Biochemist: Our starting design is a nanobody against the TIGR01244 family sulfur transferase from an unclassified Gilvimarinus.

Target: MSYQFLSSDFAVSGQIDSNTLAALVGQGFSDVICNRPDGESDEQPSAEQIAASAADCGLTVHYVPVTPGQFKAEDAISVGRIIASAKGKVLGYCRTGNRSSHLWAIDQLLRGVNQCELEELGQRAGFDLSQVLTLFNRDDITGCEAAEVSASKTPGRQS

Nanobody: QVQLVEYGGGSVQAGGYLRLSCVASGSTSGIVIMGWYRQAPGKERELVASIYDDGLPNYADSVKGRFTISRDNAKNTVYLQMNSLKPEDTAVYYCAALSLLVKPRRYWGQGTQVTVSS

Backbone model:
């Protein structure tokens, strides 16, 4: 199992199990956010099972379940508050990491981060955030069109 | 409906300080995030700082350590203490609020000018 950083403090992954929790602590994680509702598949560990194992390692688990395609601003804001208050890095997980990445992006947008910037961060991590960010953008706070300049013909850097 | 009014803008010498305030009125019970944005001439509007209703702040990198955002929920007011001001901080500063009363909706103030001279 792998995870992808969306910011210096926040990463997302697919379903985790108890075996990965100690490694997360060793990598500087303090909190885990479960965005996957219990009972989505038969082999899925419950959020309670993950939380019990995480407590033994000193990780805090937060249960913020989101049904696929049914994103709410309140849930995104909850994710953002957990990230902002955490002592270390935060891992969000669902079945694939996609819902977790979308919740992070919605919160960032609502807090005022530019939509273009968020779309780029998502793409680097393997997620297409464009549709959800457009749906949650009530005022024009992006700048994607306004940020396009001819200097972009110089590709420059790789990482 | 939410109305936002900014106070405290003005002119100051580099190295100085200003304190902005923004008072929200109207249907304020749904406001979960308040913040400050700024727009310099010829530039796009950018986030300066935002704050959740429980007091957790967020800052743009360019102002970390110099600016402090705070919030008084009883007065529906957000404050921006701006220290160690630089000419690059010259801009119109806008207050913003995000409300979740019916659906997510952002409201803007009319803005207040901050000018920092060298």
């Amino acid at each position: 199992m792998s995870y992808q950083f969306l910011s210096s403090d926040f990463a997302v992954s697919g379903q985790i199990d108890s075996n990965t929790l100690a490694a997360l602590v060793g990598q500087g994680f303090s909190d885990v956010i479960c965005n996957r509702p219990d009972g989505e598949s038969d082999e899925q560990p419950s959020a309670e099972q993950i939380a019990a194992s995480a407590a033994d390692c000193g990780l805090t688990v937060h249960y913020v379940p989101v049904t696929p395609g049914q994103f709410k601003a309140e849930d995104a804001i909850s994710v953002g508050r957990i990230i902002a208050s955490a002592k270390g890095k935060v891992l969000g997980y669902c079945r694939t990491g996609n819902r977790s990445s979308h919740l992070w992006a919605i919160d960032q947008l609502l807090r005022g981060v530019n939509q273009c910037e968020l779309e780029e961060l998502g793409q680097r991590a393997g997620f297409d955030l464009s549709q959800v960010l457009t749906l949650f953008n009530r005022d024009d706070i992006t700048g994607c069109e306004a940020a396009e300049v001819s200097a972009s013909k110089t590709p420059g850097r790789q990482s | 409906q939410v109305q936002l009014v900014e106070y405290g803008g003005g002119s100051v010498q580099a190295g100085g300080y200003l304190r902005l305030s923004c008072v929200a009125s109207g249907s304020t019970s749904g406001i979960v995030i308040m913040g400050w944005y700024r727009q310099a001439p010829g530039k796009e509007r950018e986030l300066v700082a935002s704050i959740y209703d429980d007091g957790l702040p967020n800052y743009a990198d360019s102002v970390k350590g110099r600016f402090t955002i705070s919030r008084d929920n009883a007065k529906n007011t957000v404050y921006l203490q701006m220290n160690s001001l630089k000419p690059e901080d010259t801009a119109v500063y806008y207050c913003a609020a995000l409300s979740l009363l019916v659906k997510p909706r952002r409201y803007w103030g009319q803005g207040t000018q901050v000018t920092v001279s060298s």

How does it sit?

Structural biologist: Every structure and outcome here is a computed view of the interface, not a measurement. Numbering runs sequentially along each chain, without an antibody scheme.

The nanobody covers a mostly helical patch. In CDR2, Tyr52 lies against target Gly80, Arg81 and Arg111 and hydrogen-bonds to Asp107 and Arg111, while binder Asp53 forms a salt bridge with Arg81. CDR3 lays nonpolar side chains over target Ala73, Glu74, Ile77 and Leu110. Framework Tyr37 and Leu47 cover target Gly112.

Biochemist: What do P57N and Y107R do in the first step?

Structural biologist: Predicted affinity is lower, so the start remains our baseline. Binder Pro57 in CDR2 only grazes target Arg111, and Tyr107 in CDR3 has no stable contact. The variant cannot be placed reliably, and those sparse contacts don't explain why.

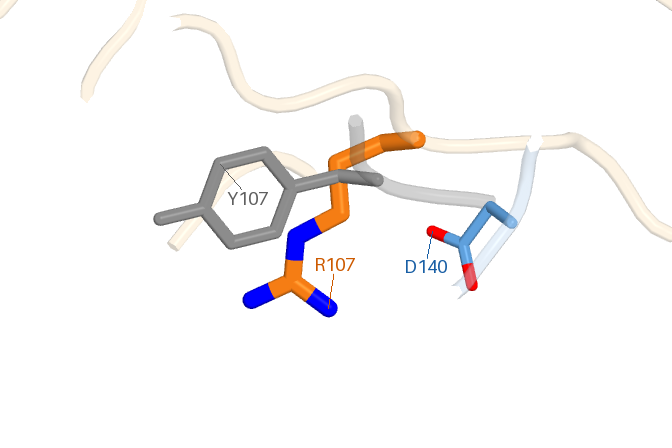
Y107R near target Asp140, with the old side chain gray, the new one orange and target residues blue. Throughout, dashed lines are the polar contacts of just the one model drawn; the discussion ignores those that don't recur across predictions.

Biochemist: How about V32L with P104L?

Structural biologist: That pair scores below the baseline and is dropped. Val32 in CDR1 brushes target Ile77 and Arg81, and Pro104 in CDR3 rests on target Ala73. Both changes add nonpolar bulk, but the resulting pose is uncertain, and neither can be blamed individually.

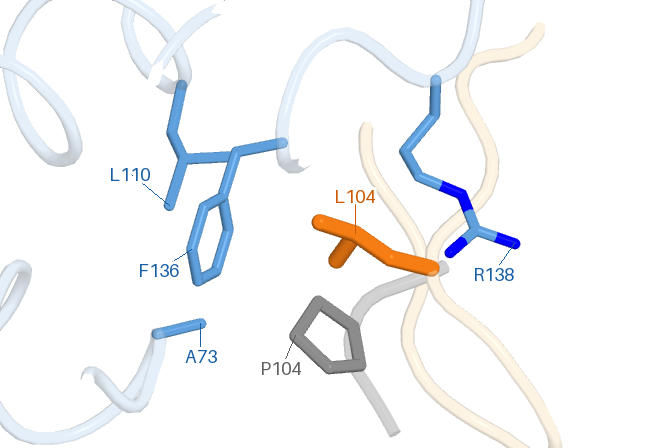
P104L beside target Ala73, Leu110, Phe136 and Arg138.

Biochemist: And L56Y alone?

Structural biologist: It is expected to hurt, so leucine stays. This CDR2 residue leans on target Ala84. With tyrosine there is no dependable pose; perhaps a large, rigid ring is hard to accommodate against that helix.

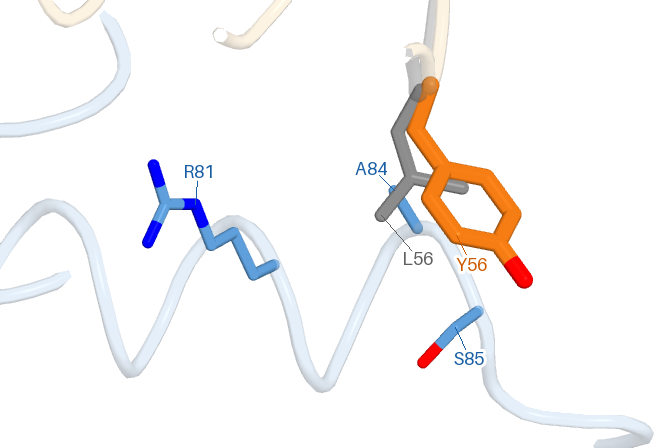
L56Y laid onto the earlier design's pose, with target Arg81, Ala84 and Ser85.

Biochemist: What happens with Y52K and N58D?

Structural biologist: Predicted binding is reduced, and the baseline stands. Both CDR2 residues originally touch target Arg111, and the variant has no clear placement. Lysine gives up the ring and the hydroxyl of Tyr52 and would bring positive charge near target Arg81 and Arg111. That is a plausible cost, though the aspartate may contribute too.

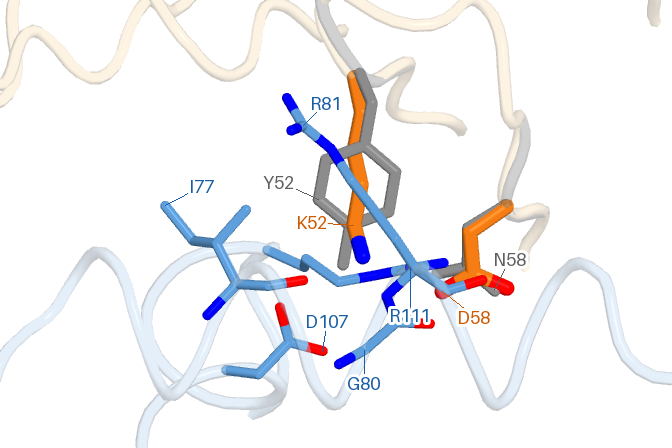
Y52K and N58D laid onto the earlier design's pose, with target Ile77, Gly80, Arg81, Asp107 and Arg111.

Biochemist: What about L98F with R105H?

Structural biologist: These CDR3 changes are predicted to be harmful and are discarded. Binder Leu98 sits against target Leu110, while Arg105 has no lasting partner. Phenylalanine might fit that leucine pairing poorly, but with both changes at once and an unreliable pose, that is only a guess.

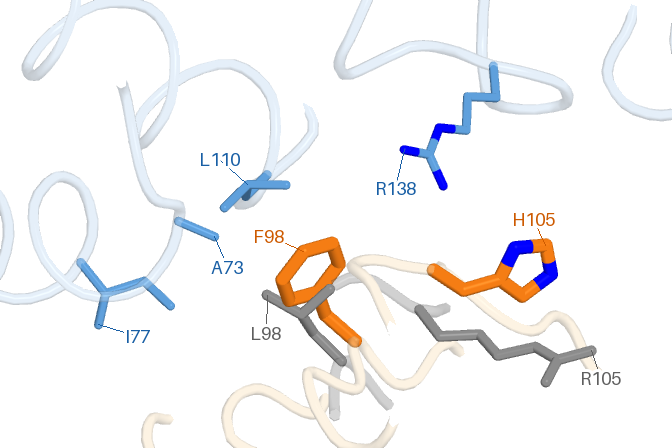
L98F and R105H with target Ala73, Ile77, Leu110 and Arg138.

Biochemist: And N58L with P104L?

Structural biologist: Predicted affinity is much higher, and this becomes the baseline. Binder Leu58 lies against target Arg111, as the asparagine does before it. Leu104 keeps the proline's contact with target Ala73 and also reaches Leu110 and Phe136, a nonpolar group that should suit leucine.

The pose shifts as well. Binder Ile33 meets target Ile77, and binder Ser50 gains hydrogen bonds to target Arg111, while Tyr52 loses its bond to that arginine. Leu58 may suit the hydrocarbon stretch of the arginine's side chain. Still, neither change is isolated, and P104L also appears in the lower-scoring pair with V32L, so the credit belongs to the combination.

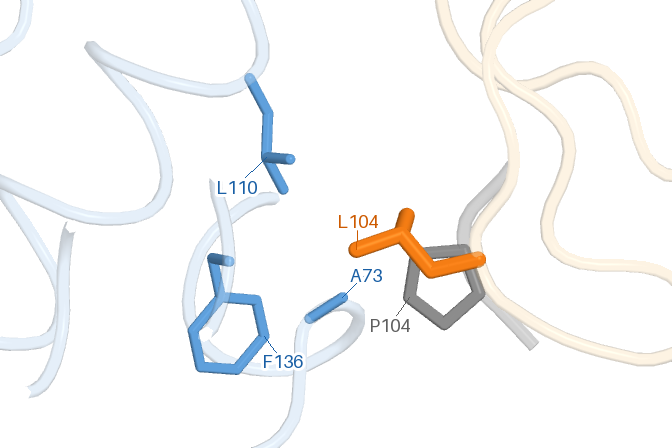
P104L with target Ala73, Leu110 and Phe136, the old binder laid onto the new pose.

Biochemist: From there, what do P57E and L98P do?

Structural biologist: They score far below the baseline and are not kept. Binder Pro57 has only a glancing contact with target Arg111, whereas Leu98 covers target Leu110. No trustworthy pose emerges. Proline restricts the backbone, so removing one from CDR2 and adding one to CDR3 could reshape either loop.

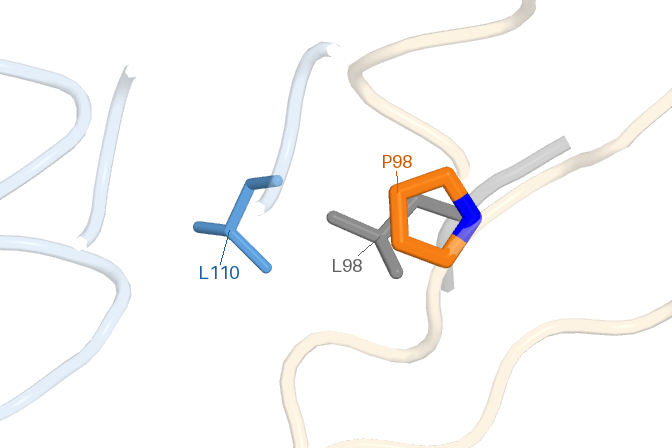
L98P beside target Leu110.

Biochemist: How do V102Y and K103G fare?

Structural biologist: Predicted binding is improved, and both are carried forward. Neither CDR3 position holds a steady contact, before or after. Elsewhere, framework Arg45 and Trp108 gain contact with target Ile141, and binder Ile33 loses touch with target Leu110. Glycine's flexibility may let the loop settle differently, but the contacts offer no direct explanation.

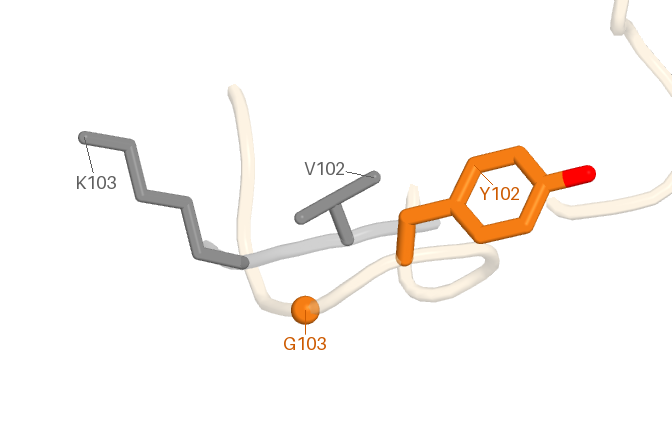
V102Y and K103G, with no target residue close enough to be drawn.

Biochemist: What does Y52W do?

Structural biologist: It is expected to hurt badly, so tyrosine stays. In the baseline, binder Tyr52 nestles among target Ile77, Gly80, Arg81 and Arg111 and hydrogen-bonds to Asp107. The tryptophan variant has no settled placement. Its ring system is larger and lacks the hydroxyl, which suggests that size and hydrogen-bond geometry matter here beyond simply being aromatic.

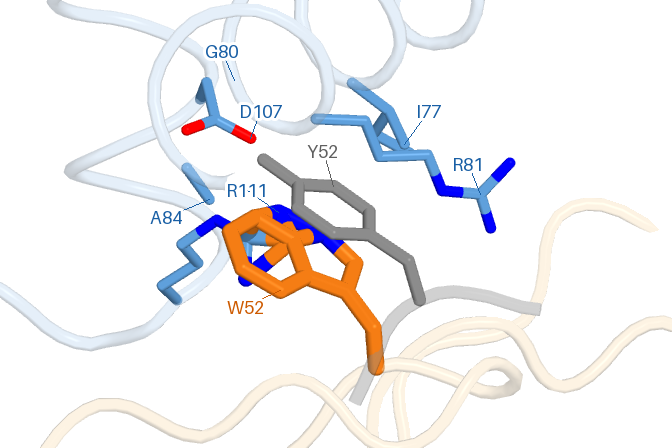
Y52W among target Ile77, Gly80, Arg81, Ala84, Asp107 and Arg111.

Biochemist: And S50Y together with P57E?

Structural biologist: Predicted affinity is much lower, and we keep the baseline. Ser50 in CDR2 hydrogen-bonds to target Arg111, with the backbones of both taking part, while Pro57 only skims that residue. The new pose is uncertain. Tyrosine may be too bulky for such a close polar fit, but P57E is again part of a large drop and could share the blame.

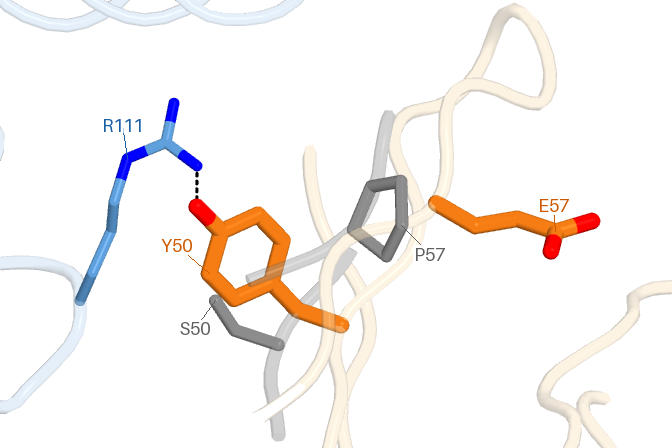
S50Y and P57E near target Arg111.

Biochemist: How about V32S?

Structural biologist: It scores below the baseline, so valine is retained. Either side chain makes only marginal contact with target Ile77 and Arg81. Binder Ile33 regains target Leu110, while binder Arg45 loses target Ile141. Valine might help support CDR1's shape, but the local contacts don't account for the result.

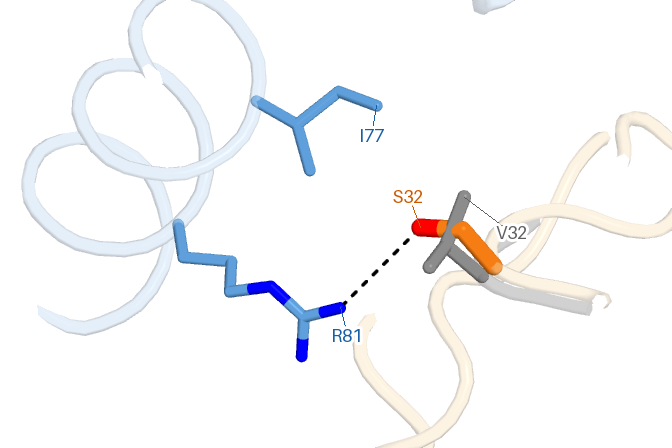
V32S near target Ile77 and Arg81.

Biochemist: What comes of S50Q with L58V?

Structural biologist: Predicted binding is sharply reduced, and neither is adopted. Both binder positions engage target Arg111 in the baseline, and the variant cannot be positioned with confidence. Glutamine is polar but may be too long to reproduce serine's hydrogen bonds, while valine has less reach than leucine. Either could disturb the fit around the arginine.

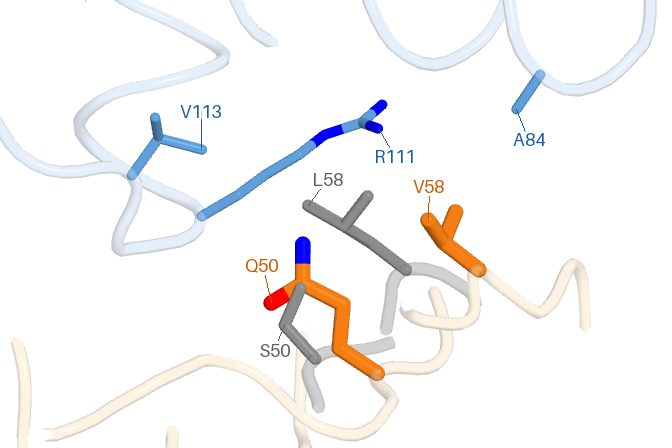
S50Q and L58V with target Ala84, Arg111 and Val113.

Biochemist: And L58W by itself?

Structural biologist: That is predicted to be very harmful, so leucine remains. Its contact with target Arg111 gives way to an uncertain pose. Since this change stands alone, hydrophobicity at binder position 58 seems not to be enough; the side chain probably also has to fit a limited space.

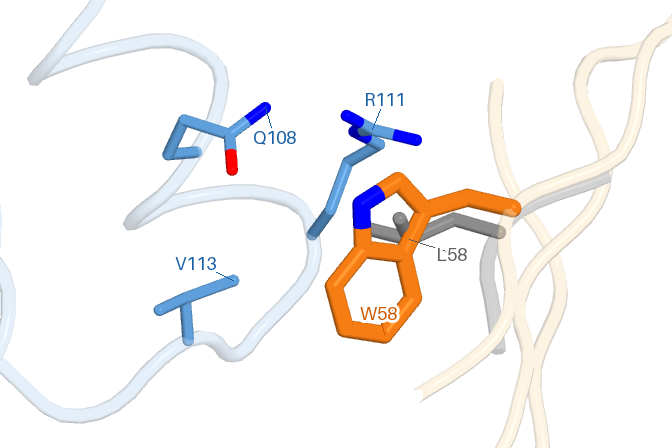
L58W with target Gln108, Arg111 and Val113.

Biochemist: What about L56G?

Structural biologist: It is expected to help and joins the baseline. Glycine gives up leucine's contacts with target Ala84 and Ser85 but keeps the backbone hydrogen bond to Arg111. Binder Tyr52 now reaches target Ala84. Removing the side chain may let CDR2 settle closer to the helix, which would also fit the earlier loss with bulky tyrosine here.

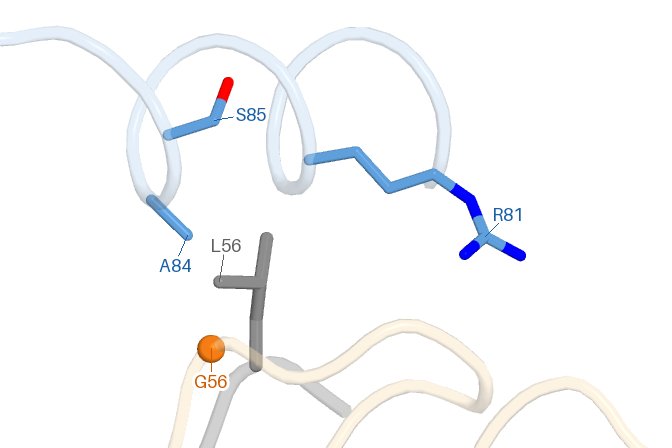
L56G beside target Arg81, Ala84 and Ser85.

Biochemist: How do L98N and L100G fare?

Structural biologist: Predicted affinity is lower, so both CDR3 leucines stay. Asn98 trades a nonpolar contact with target Leu110 for a hydrogen bond to its backbone, and Gly100 loses the hold on target Glu74 and Ile77. Binder Leu104 also leaves target Leu110, while Ser50 gains packing against target Arg111 but loses its bond to that residue's backbone. The new interactions apparently don't repay the lost nonpolar coverage.

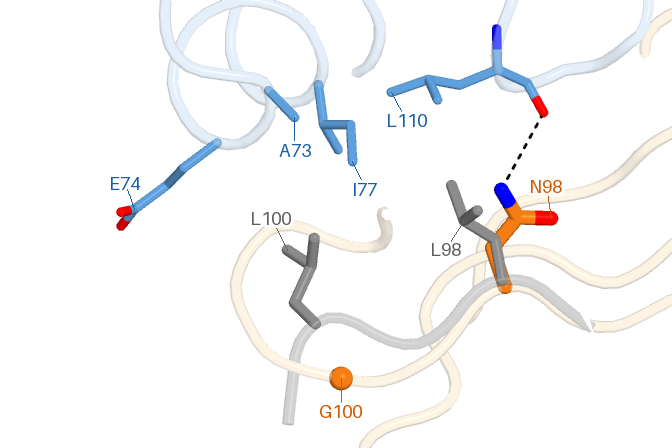
L98N and L100G with target Ala73, Glu74, Ile77 and Leu110.

Biochemist: Which design is best overall?

Structural biologist: The one carrying L56G, N58L, V102Y, K103G and P104L. It scores far above the start, and its interface is predicted with confidence.

Final design: QVQLVEYGGGSVQAGGYLRLSCVASGSTSGIVIMGWYRQAPGKERELVASIYDDGGPLYADSVKGRFTISRDNAKNTVYLQMNSLKPEDTAVYYCAALSLLYGLRRYWGQGTQVTVSS

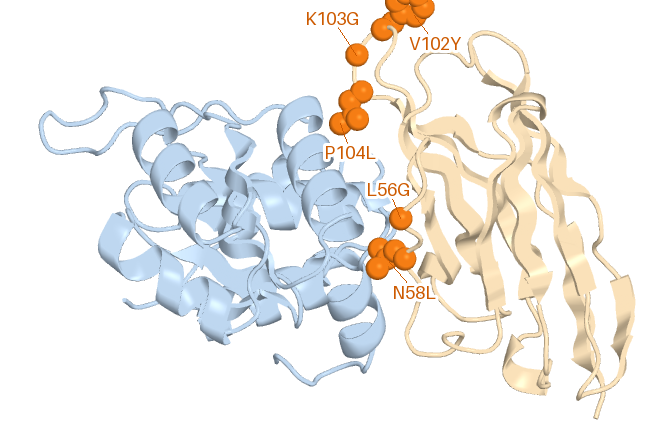
The final complex, with the target pale blue, the binder pale orange and side chains that differ from the start as orange spheres.

Biochemist: So what does this target want from a binder?

Structural biologist: The predictions favor a close fit around target Arg111, supplied by small, polar Ser50, medium-sized, nonpolar Leu58 and the backbone of Gly56. They favor tyrosine at binder position 52, lying along the helix and bonding to target Asp107. Nearby, the binder's acidic Asp53 and Asp54 pair with target Arg81, though no step tests them.

In CDR3, they favor leucines at 98, 100 and 104 over target Ala73, Ile77 and Leu110, along with the noncontacting Tyr102 and Gly103, although all that evidence comes from paired changes. Untested support includes binder Arg106 pairing with target Asp139 and framework contacts with target Gly112 and Ile141.

They disfavor tryptophan at binder positions 52 and 58, tyrosine at 56 and serine at 32. Less directly, they argue against enlarging Ser50, replacing Pro57 or stripping away CDR3's nonpolar side chains.